Mutations in a minibinder designed against tRNA 2-thiouridine synthesizing protein B

The target was tRNA 2-thiouridine synthesizing protein B from Neptunomonas. Its binding site comprised the C-terminal strand, the helix preceding it and several neighbouring loops. No experimental measurements were involved, so all structures and binding effects described here were computational predictions.

Target sequence: MTTLHTINKPPSNAALWHSCIAALLPGDTLLIIENGVYAATHTIIAQQLSTLEEIDISFLSADLQARGLILADNNKISAVDDQQFVELACQHSKTVSWF

Starting 69-residue minibinder: GKVFVFENKGPSGDTAAQQLAKAADREGVTTPEQAKAFARRFVRRRGFSPDEAVIFEKFVEVYLRVKAQ

Co-folded model of the target and the binder:
Amino acid sequence: MTTLHTINKPPSNAALWHSCIAALLPGDTLLIIENGVYAATHTIIAQQLSTLEEIDISFLSADLQARGLILADNNKISAVDDQQFVELACQHSKTVSWF
Amino acid sequence: GKVFVFENKGPSGDTAAQQLAKAADREGVTTPEQAKAFARRFVRRRGFSPDEAVIFEKFVEVYLRVKAQ
């Protein structure tokens, strides 16, 4: 039984990001949306995310594209499209929205 | 920042996202303005605050893009 976490605020909201990351448990998904996708250009947060074990980390591709952001190559972090977003929203028994 | 926690599965077995999608289809939601208004009504009916509509509005917005493909 796994939790979907969504975060829509940029890493400049440091307290929110630290609380979100601290709440992640093995098997959880972090789905980064809206202004949260600026984490793609935030070196410290991106490094922190890449060290998380057994956490699926996904950026909504449409939100990256809307902001002109490129997600760097990383085996731990991926972009998901709109269909995959809908599937993720439907798959988890609990959702935590960080906003 | 804030945090909002909710269970995705209701008594019918449908997730909150599935219930939202079915309701949006039933109400003919097709525009961003309609999605916002619909999401706010959806959370109000569940006793959630208007701020907690944020994730539901996002879901409807993305769902509408999937339907338009």

In the starting model, binder Lys2, Phe4 and Phe6 paired through backbone hydrogen bonds with target Phe99, Ser97 and Thr95. The binder's first helix met target Ala89 and Cys90, while its third helix covered target Phe85 and Val86. Each mutant of the binder was compared with the baseline, the best design up to that point.

The predicted result of p.Glu7Trp was a neutral change. Glutamate in this binder loop had only grazed target Ser93 and Lys94, whereas tryptophan rested against target Met1 and Lys94. The added contact brought no evident benefit, and the mutation was not kept.

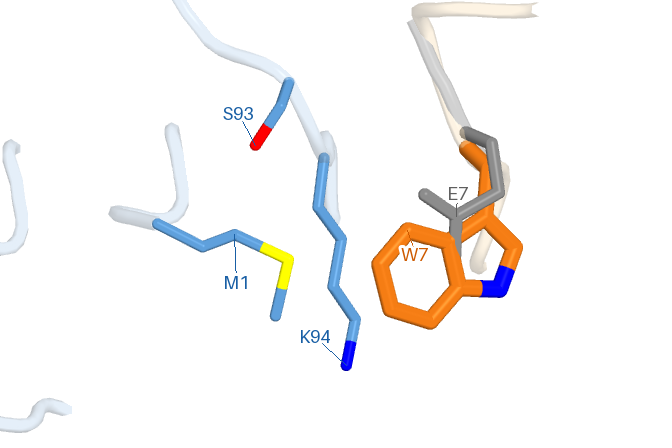
The p.Glu7Trp mutation with target Met1, Ser93 and Lys94, showing the old side chain in gray, the new one in orange and target residues in blue. In every panel, a dashed line is a polar contact in that particular model; the text goes by what most predictions agree on, which may be fewer bonds.

Swapping in p.Glu7Asp was expected to leave an equally good binder. The shorter acid, like glutamate, merely brushed target Ser93 and Lys94, suggesting that this side chain contributed little. The baseline was unchanged.

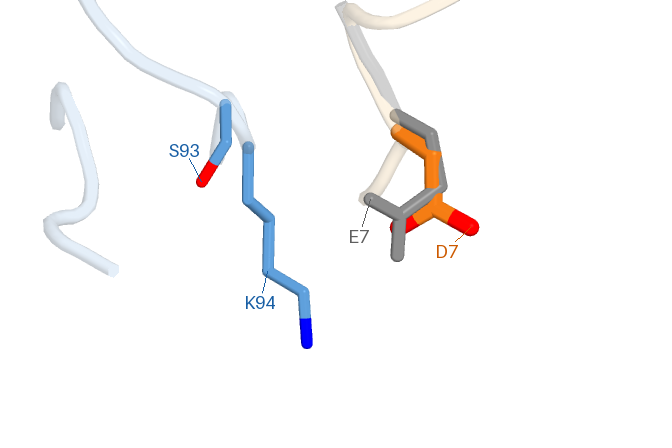
The p.Glu7Asp mutation with target Ser93 and Lys94.

Mutant p.Lys58Tyr was predicted to be affinity-lowering. In the third helix, lysine had lain against target Ile33 and Glu34 and formed salt bridges with target Glu34 and Asp63. Tyrosine additionally reached target Leu60 and Phe85, but replaced the salt bridges with a hydrogen bond to Asp63. In this background, the extra packing may not have repaid the lost charge pairing, and lysine stayed.

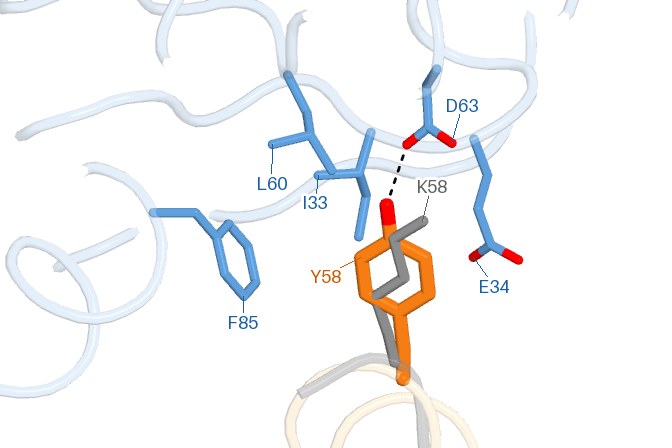
The p.Lys58Tyr mutation with target Ile33, Glu34, Leu60, Asp63 and Phe85.

Against the target, p.Thr15Tyr + p.Gln18Met + p.Asp51Met was computed to perform worse than the baseline. Binder Tyr15, in a loop, and Met18, in the first helix, both maintained contact with target Cys90, and the tyrosine added a hydrogen bond to its backbone. However, binder Ala17 lost touch with Cys90, and Met51 in the third helix scarcely reached target Phe99, against which aspartate had packed. The loss could not be assigned to one mutation, and all were dropped.

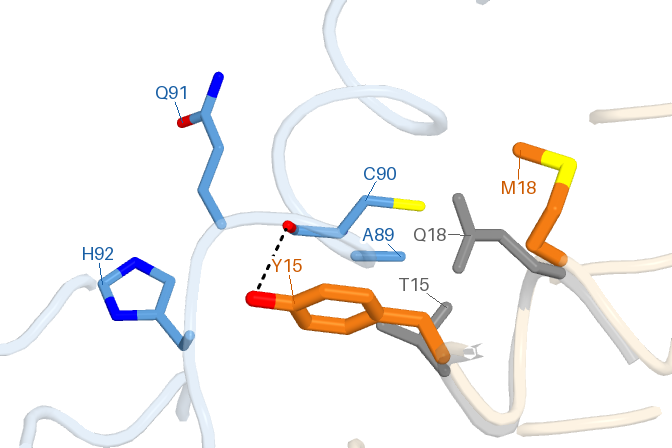
The p.Thr15Tyr + p.Gln18Met mutations with target Ala89, Cys90, Gln91 and His92.

As for p.Asn8Ser, it was predicted to bind the target better. Asparagine in this loop had packed along target His92, Ser93 and Lys94 and hydrogen-bonded to target Thr95 and the His92 backbone. Serine retained only the backbone pairing with target Ser93. Nearby, binder Thr15 gained a hydrogen bond to the target Cys90 backbone and contact with His92, while binder Glu7 reached target Met1. The smaller residue perhaps let the loop settle more favorably. This mutant became the baseline.

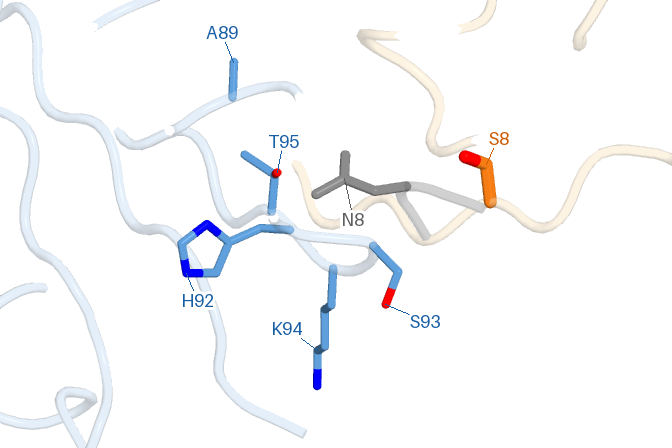
The p.Asn8Ser mutation with target Ala89, His92, Ser93, Lys94 and Thr95.

With p.Ser8Pro + p.Ala21Phe + p.Phe56Leu, affinity was expected to increase. Proline gave up the backbone hydrogen bond to target Ser93, but binder Ala16 formed one instead. In the first helix, Phe21 reached target Val86 and Cys90, where alanine had made no lasting contact. Binder position 56 stayed clear of the target before and after. In the third helix, Ile55 gained contact with target Phe99 as Asp51 lost it, and Phe59 reached target Thr6. An aromatic ring suits the nonpolar patch at target Val86, and proline can stiffen a loop, but neither effect was isolated. All three mutations entered the baseline.

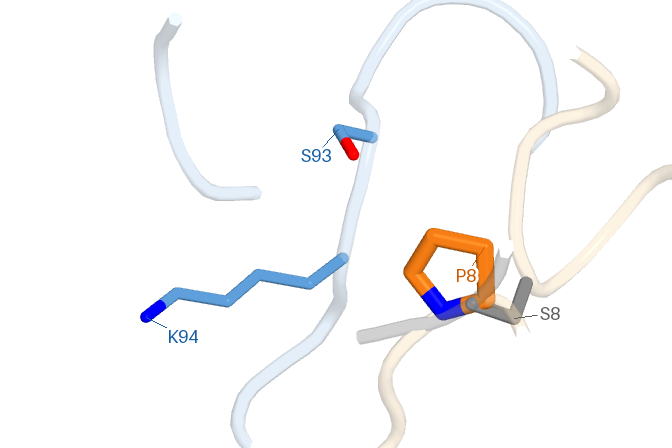
The p.Ser8Pro mutation with target Ser93 and Lys94.

The computed verdict on p.Glu7Trp + p.Pro8Asn + p.Ala17Trp was a setback. Binder Trp7 added contact with target Met1, and Asn8 hydrogen-bonded to the target backbone at Ala89, Cys90, His92 and Ser93. In the first helix, Trp17 reached target Thr95 but lost alanine's contact with target Cys90, from which binder Thr15 also parted. The bulkier residues may have displaced this segment, although their separate effects were unresolved. None was retained.

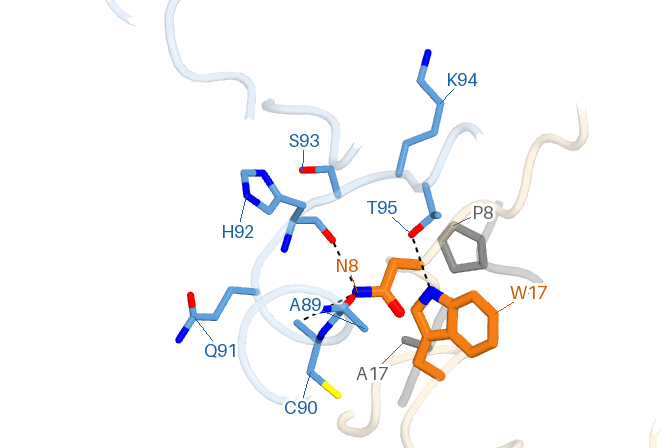
The p.Pro8Asn + p.Ala17Trp mutations with target residues Ala89 through Thr95.

Introducing p.Val62Ile left predicted binding about as strong as before. Both side chains sat in the third helix against target Asp82 and Phe85, so the extra carbon found no new partner. Binder Lys58 gained a salt bridge with target Glu34, while binder Phe59 and Arg65 lost some packing. Valine stayed.

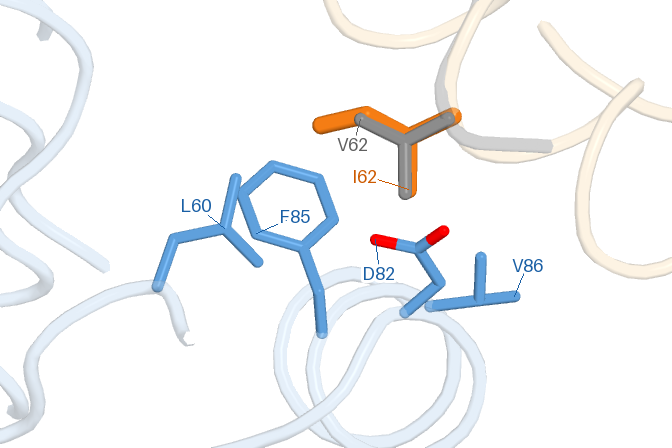
The p.Val62Ile mutation with target Leu60, Asp82, Phe85 and Val86.

Mutant p.Lys2Gln + p.Lys58Asn + p.Val66Glu was modelled as affinity-preserving. Binder Gln2 maintained the backbone pairing and packing with target Phe99. Binder Asn58 lost the salt bridge to target Asp63 and hardly reached Ile33 and Glu34, while Glu66, further along the third helix, added target Val86 to its contacts with Asp82 and Gln83. A positive charge at binder position 58 thus appeared dispensable in this combination. The baseline stood.

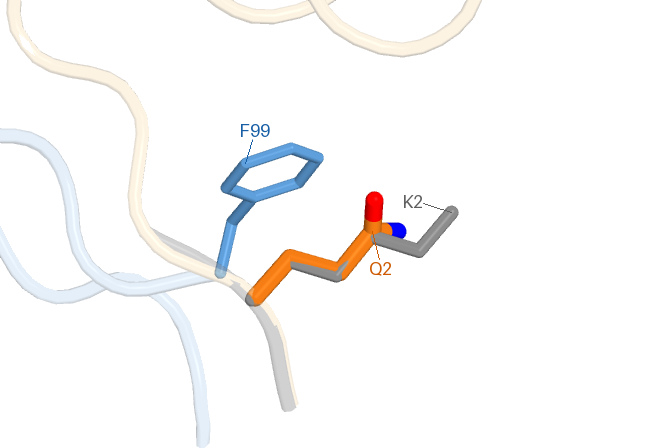
The p.Lys2Gln mutation with target Phe99.

The p.Lys2Tyr form was predicted to perform on a par with the baseline. Tyrosine preserved both the backbone hydrogen bond and the packing with target Phe99, suggesting that these mattered more than lysine's charge. It was not carried forward.

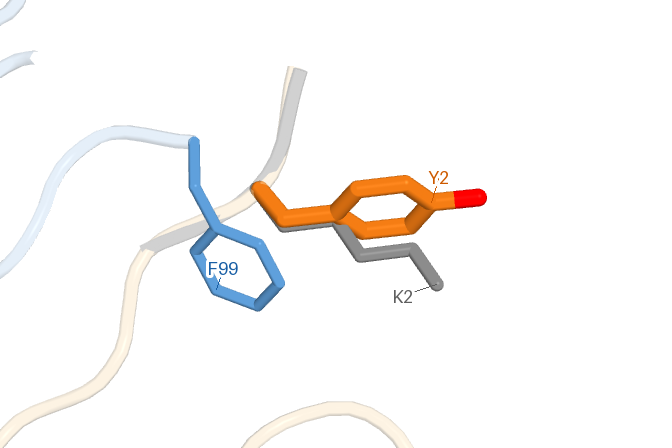
The p.Lys2Tyr mutation with target Phe99.

In the case of p.Tyr63His, modelled binding was about the same. Tyrosine in the third helix had leaned on target Val86, which the smaller histidine only skimmed. That contact seemed to matter little, and the baseline kept tyrosine.

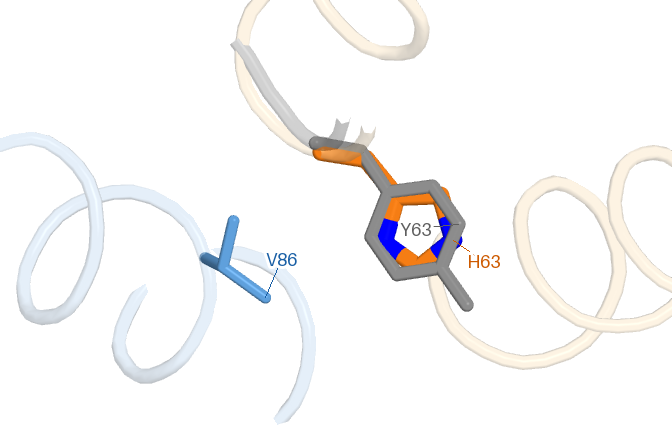
The p.Tyr63His mutation with target Val86.

With p.Pro11Asn + p.Lys58Tyr + p.Val62Ile, affinity was expected to hold roughly steady. Binder loop position 11 made no persistent target contact in either form. Binder Tyr58 exchanged the salt bridge to target Asp63 for a hydrogen bond and reached target Phe85, while Ile62 kept valine's partners. The contacts did not settle why tyrosine was tolerated here but not earlier. The mutations were set aside.

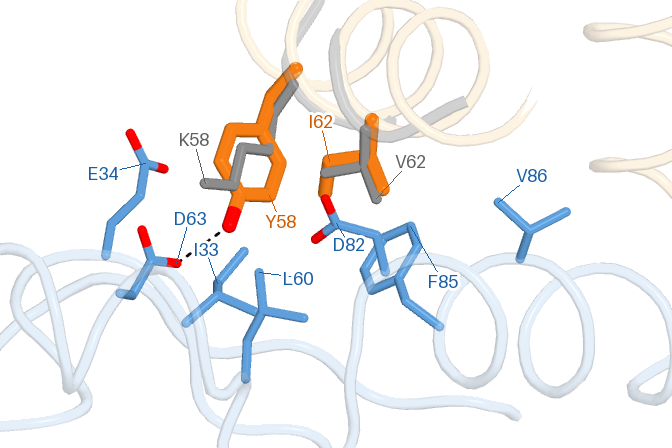
The p.Lys58Tyr + p.Val62Ile mutations with target Ile33, Glu34, Asp63, Asp82 and Phe85.

The prediction for p.Lys2Ile + p.Phe4Asn + p.Ala17Ile was a large setback. The binder's first strand slipped by one residue: Gly1 and Val3 took over the backbone pairing with target Phe99 and Ser97, and Phe6 lost its bond to target Thr95. Binder Ile2 now lay against target Val96 and Trp98, Asn4 lacked phenylalanine's packing with target Phe99, and Ile17 kept target Ala89 but lost Cys90. The shifted pairing was a likely cause, though no mutation was tested alone. The baseline was retained.

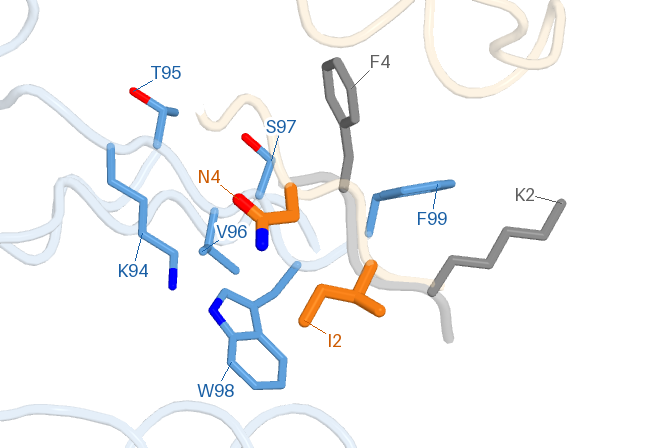
The p.Lys2Ile + p.Phe4Asn mutations with target residues Lys94 through Phe99.

Substituting p.Lys2Ile + p.Ala16Glu + p.Lys58Arg was predicted to give a much weaker binder. Binder Ile2 lost the backbone bond and packing with target Phe99, Glu16 lost alanine's backbone bond to target Ser93, and neighbouring Thr15 lost its packing against the target. Binder Arg58 formed a salt bridge with target Glu34 instead of Asp63. Both mutants containing Ile2 had disturbed strand pairing, which cast suspicion on it without isolating its effect. This set was discarded.

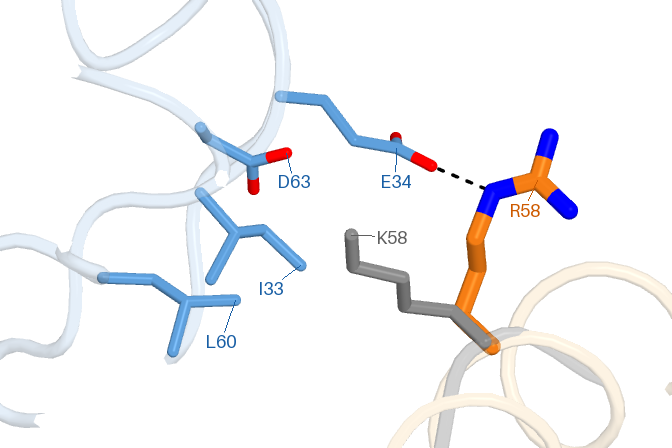
The p.Lys58Arg mutation with target Ile33, Glu34, Leu60 and Asp63.

Mutant p.Ile55Tyr was computed to be affinity-lowering. Isoleucine in the third helix had fitted against target Ser97 and Phe99, whereas tyrosine kept only Ser97. The long ring apparently suited this space less well, even though binder Lys58 gained a salt bridge with target Glu34. Isoleucine remained.

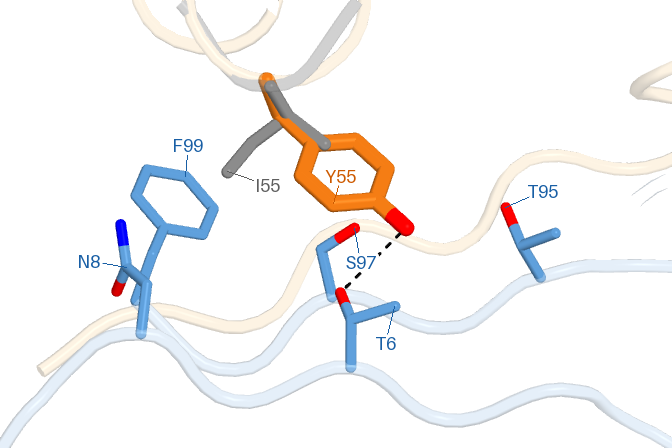
The p.Ile55Tyr mutation with target Thr6, Asn8, Thr95, Ser97 and Phe99.

Against the target, p.Phe42Tyr + p.Lys58Tyr + p.Val62Ile was expected to perform about as well as the baseline. Binder position 42, in the second helix, had no stable target contact with either ring. Binder Tyr58 again traded the salt bridge with target Asp63 for a hydrogen bond and touched target Phe85, and Ile62 packed as valine had. The baseline did not change.

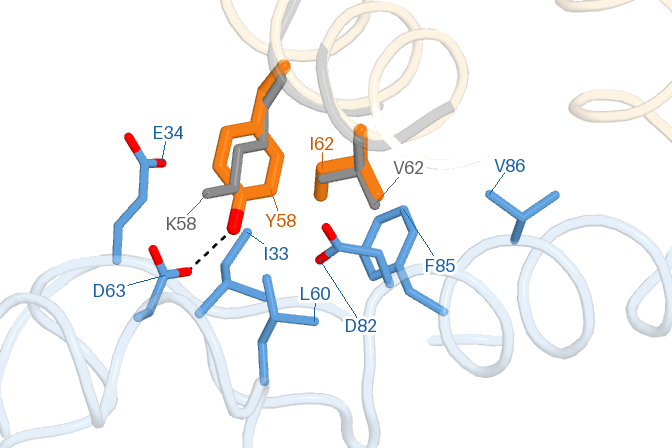
The p.Lys58Tyr + p.Val62Ile mutations with target Ile33, Glu34, Leu60, Asp63, Asp82, Phe85 and Val86.

The best design overall therefore differed from the start by p.Asn8Pro + p.Ala21Phe + p.Phe56Leu. It was predicted to bind far better than the starting design, and its interface was modelled with confidence.

Final sequence: GKVFVFEPKGPSGDTAAQQLFKAADREGVTTPEQAKAFARRFVRRRGFSPDEAVILEKFVEVYLRVKAQ

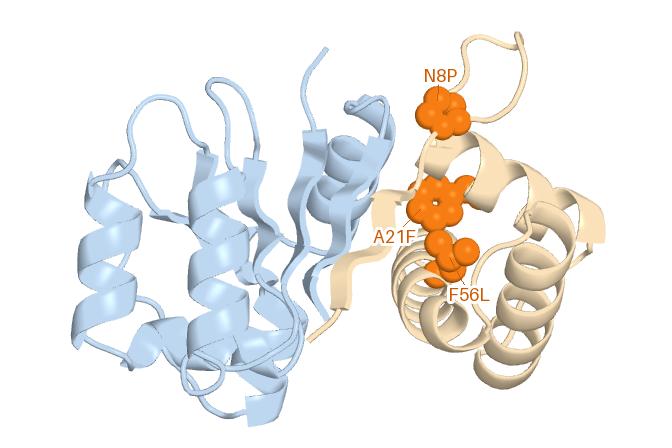
The final complex, with the target in pale blue, the binder in pale orange and side chains that differ from the start as orange spheres.

Taken together, the predictions favored a binder strand whose positions 2, 4 and 6 stayed paired with target Phe99, Ser97 and Thr95. Lysine, glutamine or tyrosine served at binder position 2, alongside phenylalanine at position 4. Around target Cys90 and Ser93, they favored small residues at binder positions 15 to 17 and serine over asparagine at position 8. Better still was proline there, combined with binder Leu56 and with Phe21 covering target Val86 and Cys90.

In the binder's third helix, the favored design placed nonpolar Ile55 against target Phe99, nonpolar Phe59 and Val62 against target Phe85, and basic Lys58 and Arg65 opposite target Asp63 and Asp82. Binder positions 7, 62 and 63 tolerated the substitutions tried, and position 58 did so in some combinations. The predictions disfavored tyrosine at binder position 55 and combinations that enlarged residues 15 to 17, above all those that also contained Ile2 and disturbed the strand pairing.